# Designing a minibinder for a Cro/CI family regulator

The target is a Cro/CI family transcriptional regulator from Lactobacillaceae.

Target sequence: MSKNRLKEMRKKQSKTLKEISEKTGISDVNLSRYENNKIEPKKSTWEKLAKFYGVRPAYLIGWED

Starting binder sequence: SITRAELLRMKRTFIRRMRIAYRLMQMVYPYERAAHKKAKAAAGEDEDEDQDGDLAGKPKLNFLWNIMKSNGRKIQAINALL

Predicted structure:
């Protein structure tokens, strides 16, 4: 699986997985799996996380700088 | 052997293609969503479309998403060479 920027972005905001879970509605178990490349998020999940972090989905995915 | 400058040119091309596909998805989305909703209503149940990542019944969006993924993989392959 390709490396993404989810863990990097979460640590920049100094947030726990539970805090992100509460704000996005995505389970903290799945957030952990996404940031560690255990499962691949769906398109809509990438869009929710991109909106939360204020970046484009492709940036979070690691397709662009 | 391929140069760094050539790799960067290829990367820019794939980024441009990926961004065009994303822009097209944004333009196509309301029309395919409406067509999908109409087809569901005709099939006897009007379901809410809140399912994550469900592109079933939205063939143009699915095609464009696959174009985005294909270009994204090429960009990552180039990054590994840089």

All complexes here are computer models, and every binding outcome is predicted from them rather than measured.

## 1. R19Q

What happens when R19Q removes a positive charge from the binder's first helix?

Prediction: The variant is predicted to bind more weakly. R19 forms a salt bridge with target E64, although it also lies near the positive target R56. The variant cannot be placed reliably, but the bridge probably outweighs that repulsion, and R19 stays.

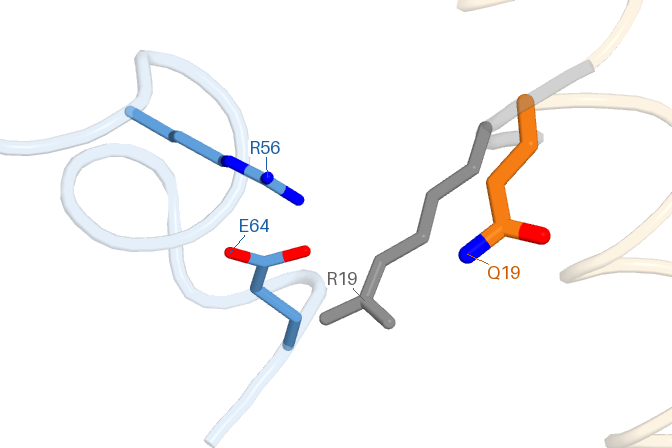
R19Q, with the old side chain in gray, the new in orange, and target R56 and E64 in blue. Only one of the repeated predictions is pictured each time, with dashes for its possible hydrogen bonds; a bond that most other predictions lack is treated as absent in the text.

## 2. L55E and Q76R

How does the binder fare with L55E in its loop and Q76R in helix 2?

Prediction: Weaker binding is expected, so neither is kept. L55 only grazes target K43, while Q76 hydrogen-bonds to target S2 and rests against W63. With no dependable model of the new complex, neither mutation can be singled out.

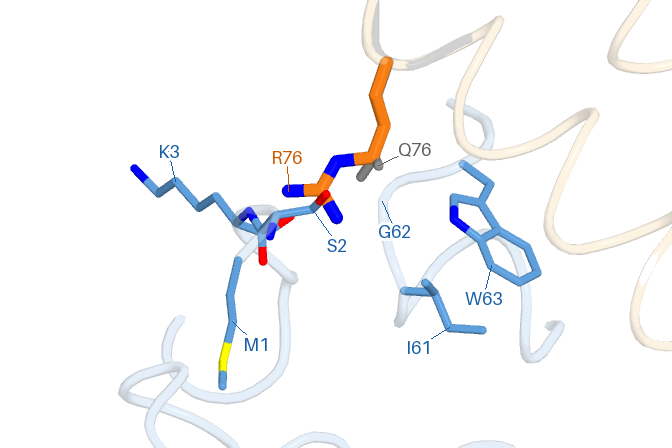
Q76R overlaid on the earlier pose, with target S2, K3, I61, G62 and W63.

## 3. Y29E

What does Y29E, an acid replacing an aromatic ring in helix 1, do?

Prediction: This variant is predicted to bind more tightly and becomes the best design so far. Y29 has no consistent partner, and E29 lies near the like-charged target E47, so the contacts do not explain the gain. Attraction to nearby target K43 is one possibility.

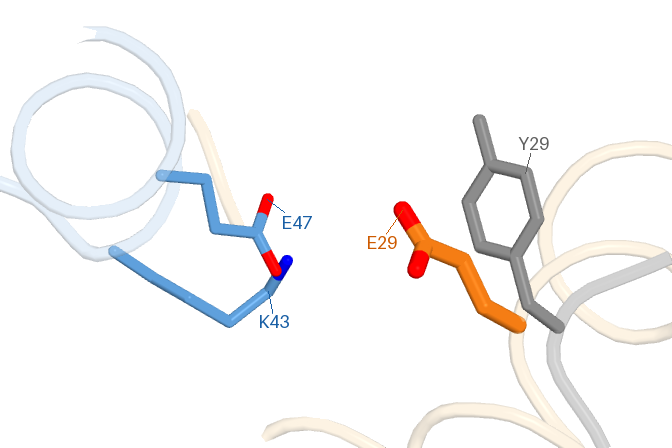
Y29E with target K43 and E47.

## 4. K69V

Does it matter if K69V shortens a side chain in helix 2?

Prediction: Modelled binding is far weaker, and K69 stays. Both residues lie against target W63, but the binder shifts, losing the salt bridge from its K11 to target D65 and the packing of its W65 against target W63. Lysine may help set the binder's orientation.

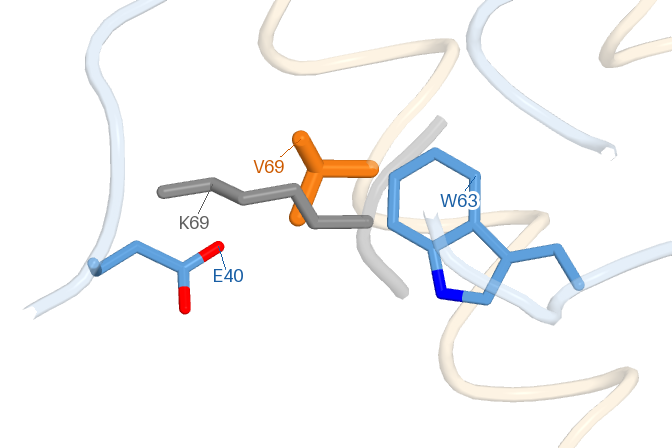
K69V with target E40 and W63.

## 5. W65F

What follows when W65F exchanges one aromatic residue for another in helix 2?

Prediction: The binder is predicted to bind much more weakly. W65 nestles against target K43, W46 and W63. No reliable arrangement emerges with phenylalanine, whose smaller ring probably cannot span that surface. Tryptophan is retained.

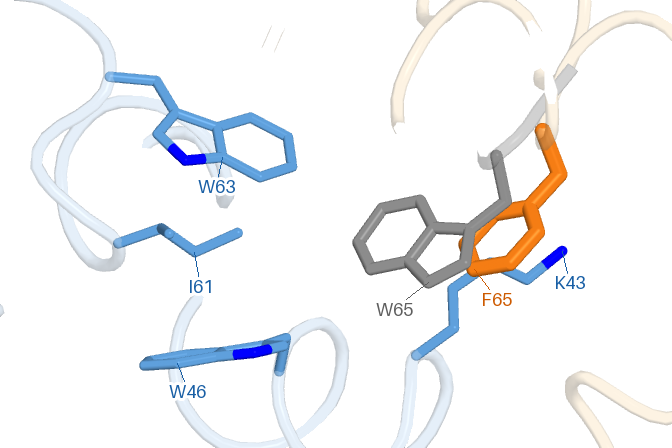
W65F with target K43, W46, I61 and W63.

## 6. D54S

How does the binder's loop respond to D54S?

Prediction: Binding is computed to be weaker, so D54 remains. Aspartate sits against target K42 and S44 and hydrogen-bonds to both the backbone and side chain of S44. Serine merely brushes S44, apparently too short to keep those bonds. Binder M18 also loses its contact with target E64.

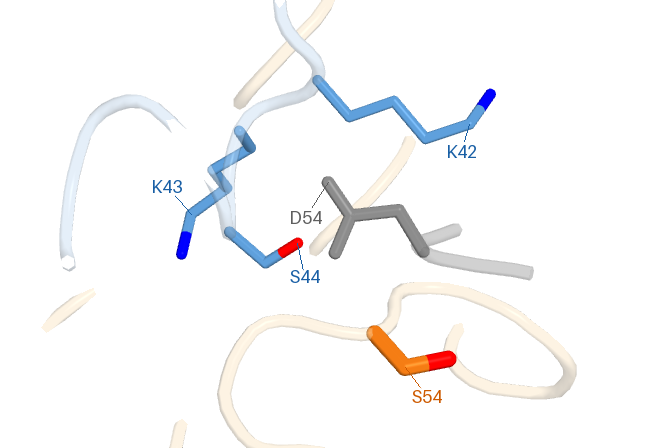
D54S with target K42, K43 and S44.

## 7. I75V

What comes of trimming one carbon from helix 2 with I75V?

Prediction: Tighter binding is predicted, and V75 is carried forward. Isoleucine leans on target W63, whereas valine hardly reaches it. Elsewhere, binder I15 now meets target E64, and binder Y22 hydrogen-bonds to target E47. The smaller residue may let helix 1 settle closer.

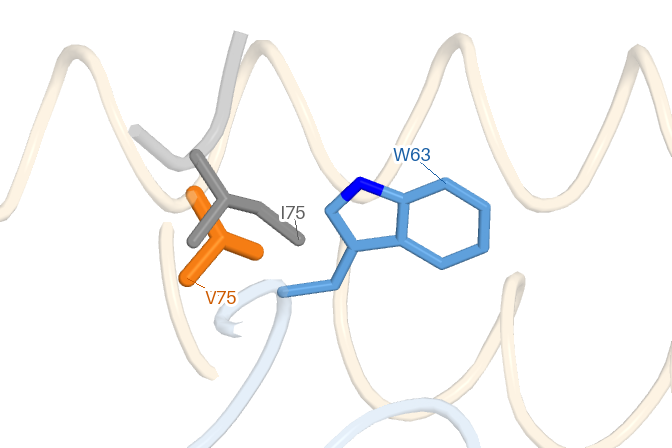
I75V with target W63.

## 8. M18L and Q76R

What if M18L in helix 1 accompanies Q76R in helix 2?

Prediction: The variant is predicted to bind far more tightly, making it the best design so far. L18 keeps methionine's contact with target W63 but not with A58. Where Q76 hydrogen-bonds to the backbone of target G62, R76 lies along target S2 and G62 and bonds to the backbones of K3 and I61. Binder V75 also closes onto target W63.

Arginine's long reach and multiple hydrogen-bond donors plausibly suit this exposed backbone. Still, neither mutation is tested alone, and Q76R fares worse alongside L55E, so the credit belongs to the pair.

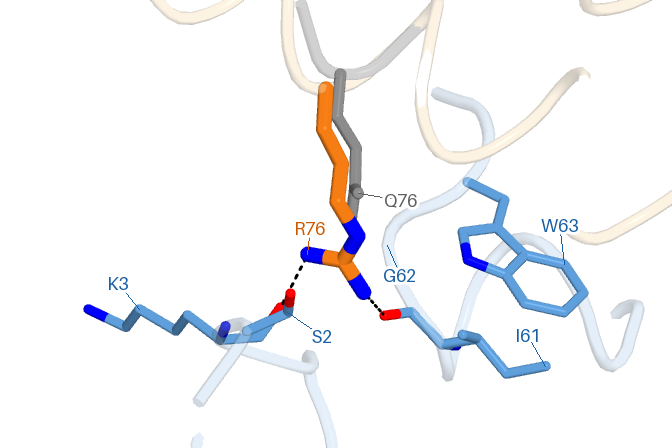
Q76R with target S2, K3, I61, G62 and W63.

## 9. R19E

What does reversing a charge in helix 1 with R19E do?

Prediction: Much weaker binding is expected, and R19 is kept. The model finds no convincing placement for this variant. Glutamate might favor target R56, but it would turn the salt bridge with target E64 into a repulsion, which seems to matter more.

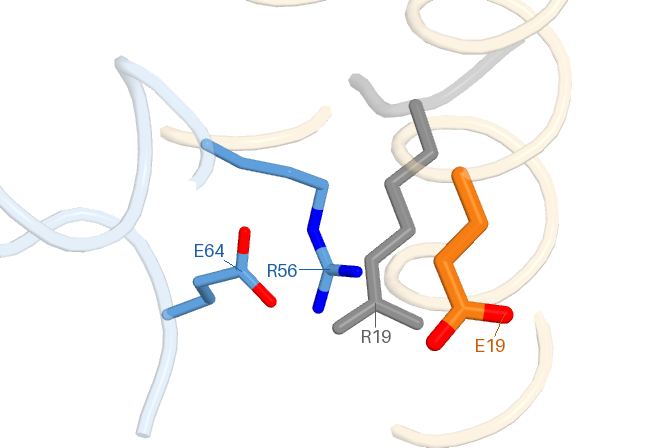
R19E with target R56 and E64.

## 10. G72L and V75S

How does helix 2 take G72L together with V75S?

Prediction: The variant is predicted to bind far more weakly and is set aside. G72 just skims target W63, and V75 rests against it. The new geometry is uncertain: leucine could crowd the ring, serine could remove a nonpolar contact, or both.

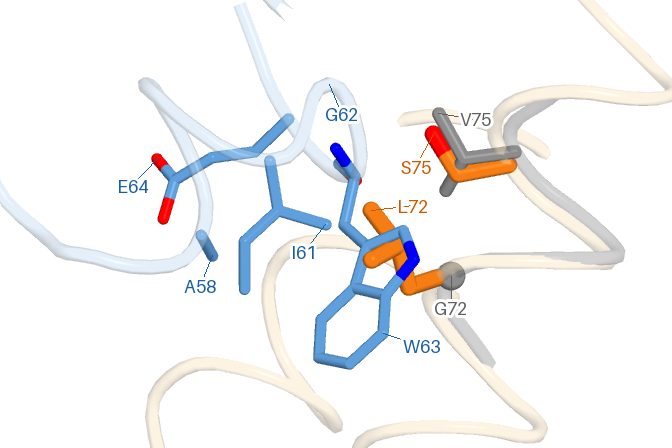
G72L and V75S overlaid on the earlier pose, with target A58, I61, G62, W63 and E64.

## 11. K69L

Where does K69L, placing leucine in helix 2, leave the binder?

Prediction: Computed binding is far weaker, so lysine stays. K69 lies against target W63, while the leucine variant has no trustworthy placement. As with valine, a branched, uncharged side chain seems a poor substitute for a long, positive one beside this ring.

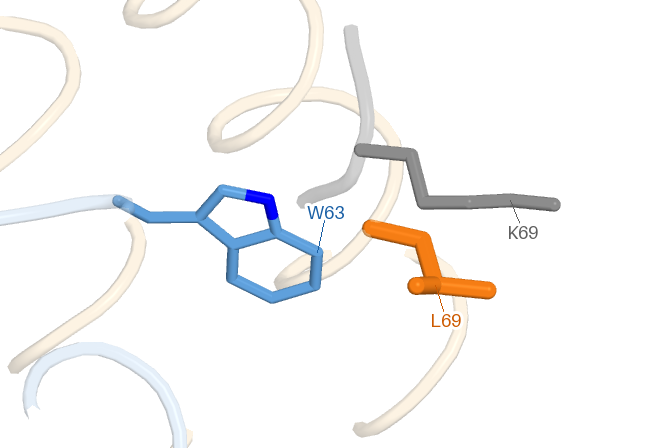
K69L with target W63.

## 12. Y22R and E29N

What happens when Y22R and E29N make helix 1 more positive?

Prediction: A large loss of binding is predicted, and both are dropped. Y22 hydrogen-bonds to target E47 and touches P57, while E29 by now forms a salt bridge with target K43. Both sets of contacts may be disrupted, but the variant's position is unresolved and the effects cannot be separated.

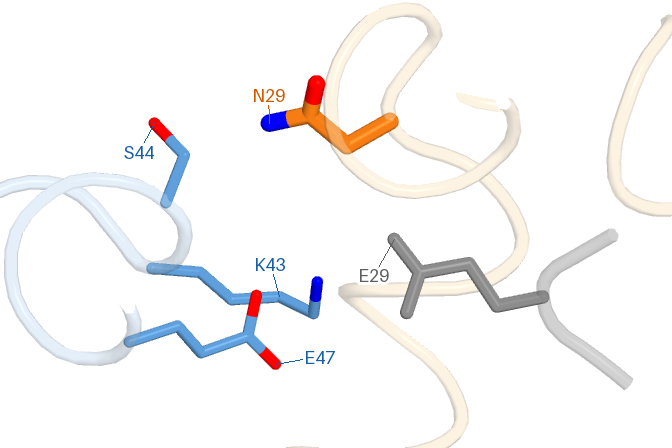
E29N overlaid on the earlier pose, with target K43, S44 and E47.

## 13. G72V

What does G72V, adding a side chain in helix 2, do by itself?

Prediction: The binder is predicted to bind much more weakly, so glycine remains. No dependable complex emerges. Glycine's slight contact with target W63 may mean that it leaves room for the ring, which would also fit the result with G72L and V75S.

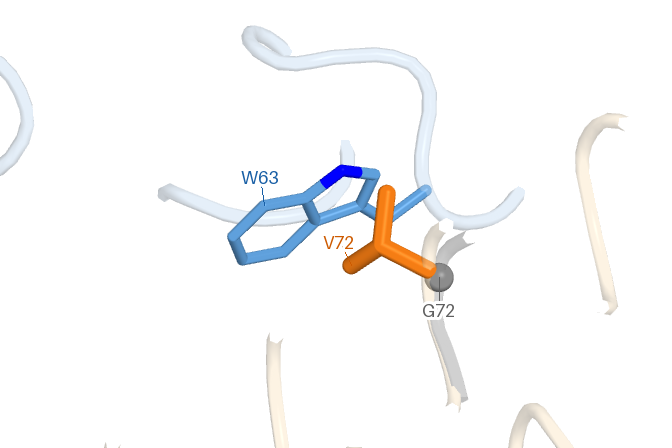
G72V overlaid on the earlier pose, with target W63.

## 14. K69R

How does K69R, exchanging positive residues in helix 2, compare?

Prediction: Expected binding is about the same, and the best design so far keeps K69. Arginine preserves the contact with target W63, and binder L18 gains one with target A58. Given the valine and leucine results, length, positive charge or both appear important here.

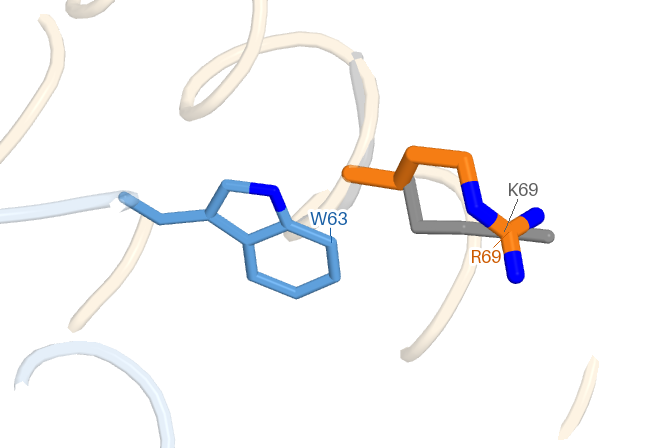
K69R with target W63.

## 15. M25S and E29K

What results from combining M25S and E29K in helix 1?

Prediction: The variant is predicted to bind more weakly, and neither mutation is adopted. Serine loses methionine's packing against target K43. K29 bridges to target E47 but faces the positive K43, reversing glutamate's situation. Binder Y22 loses its hydrogen bond to target E47, and binder R76 its packing against target G62. The new bridge apparently cannot offset these losses.

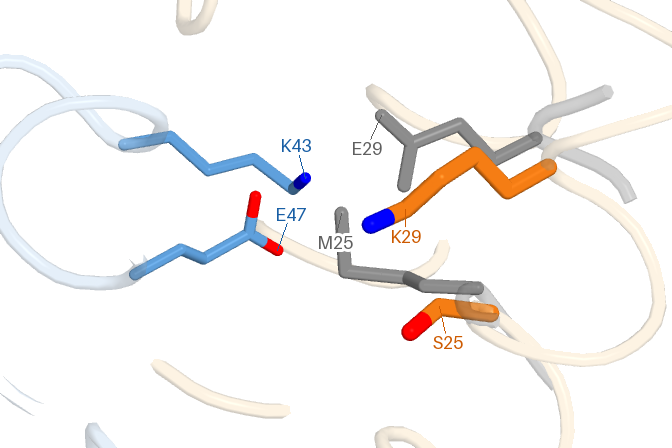
M25S and E29K with target K43 and E47.

## 16. R19E and R76E

What if R19E and R76E reverse a charge in each helix?

Prediction: Modelled binding is weaker, so both arginines stay. E19 replaces the bridge to target E64 with a like-charge encounter. E76 touches and hydrogen-bonds to target S2 and W63 but gives up the backbone bonds to K3 and I61. Binder W65 also loses contact with target I61 and W63. The drop is smaller than with R19E alone, perhaps because the new E76 contacts partly compensate.

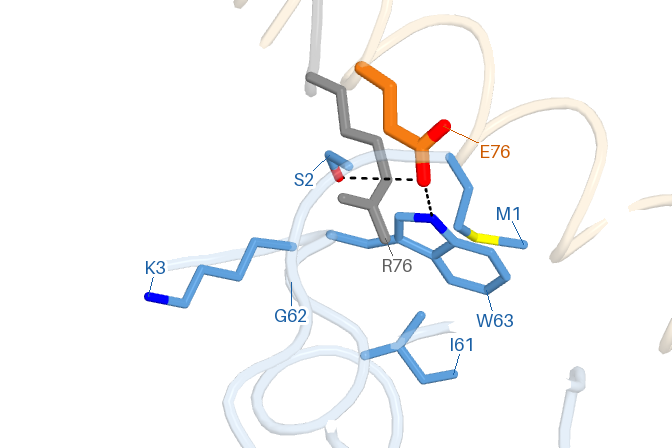
R76E with target S2, K3, I61, G62 and W63.

## What this target wants from a binder

The best design overall is variant 8, carrying M18L, Y29E, I75V and Q76R. It is predicted to bind far more tightly than the start, with a confidently modelled interface.

Final sequence: SITRAELLRMKRTFIRRLRIAYRLMQMVEPYERAAHKKAKAAAGEDEDEDQDGDLAGKPKLNFLWNIMKSNGRKVRAINALL

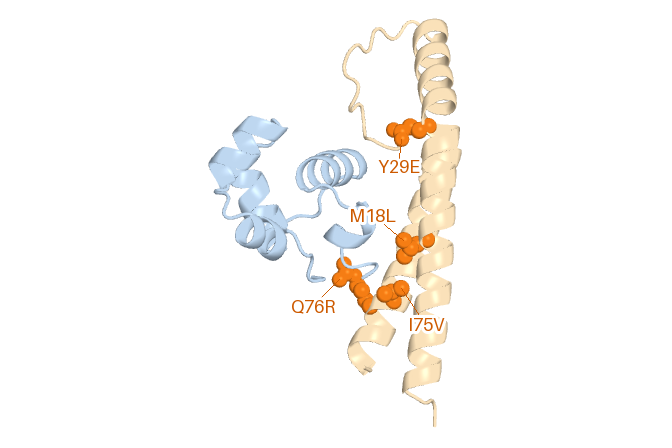
The final complex, with the target pale blue, the binder pale orange and side chains that differ from the start as orange spheres.

The predictions favor surrounding target W63 with binder L18, W65, M68, K69 and V75. They prefer tryptophan's large ring at 65, a long positive side chain at 69, glycine at 72 and compact valine at 75. Arginine at 76, reaching the target backbone, is favored together with leucine at 18.

Around this core, the models favor salt bridges from binder K11, R19 and E29 to target D65, E64 and K43, respectively, and hydrogen bonds from binder Y22 to target E47 and binder D54 to target S44. Binder I15 and M25 add packing against target E64 and K43.

The predictions argue against removing or reversing the charge at binder position 19, shrinking the residues at 54 or 65, and placing branched nonpolar side chains at 69 or 72.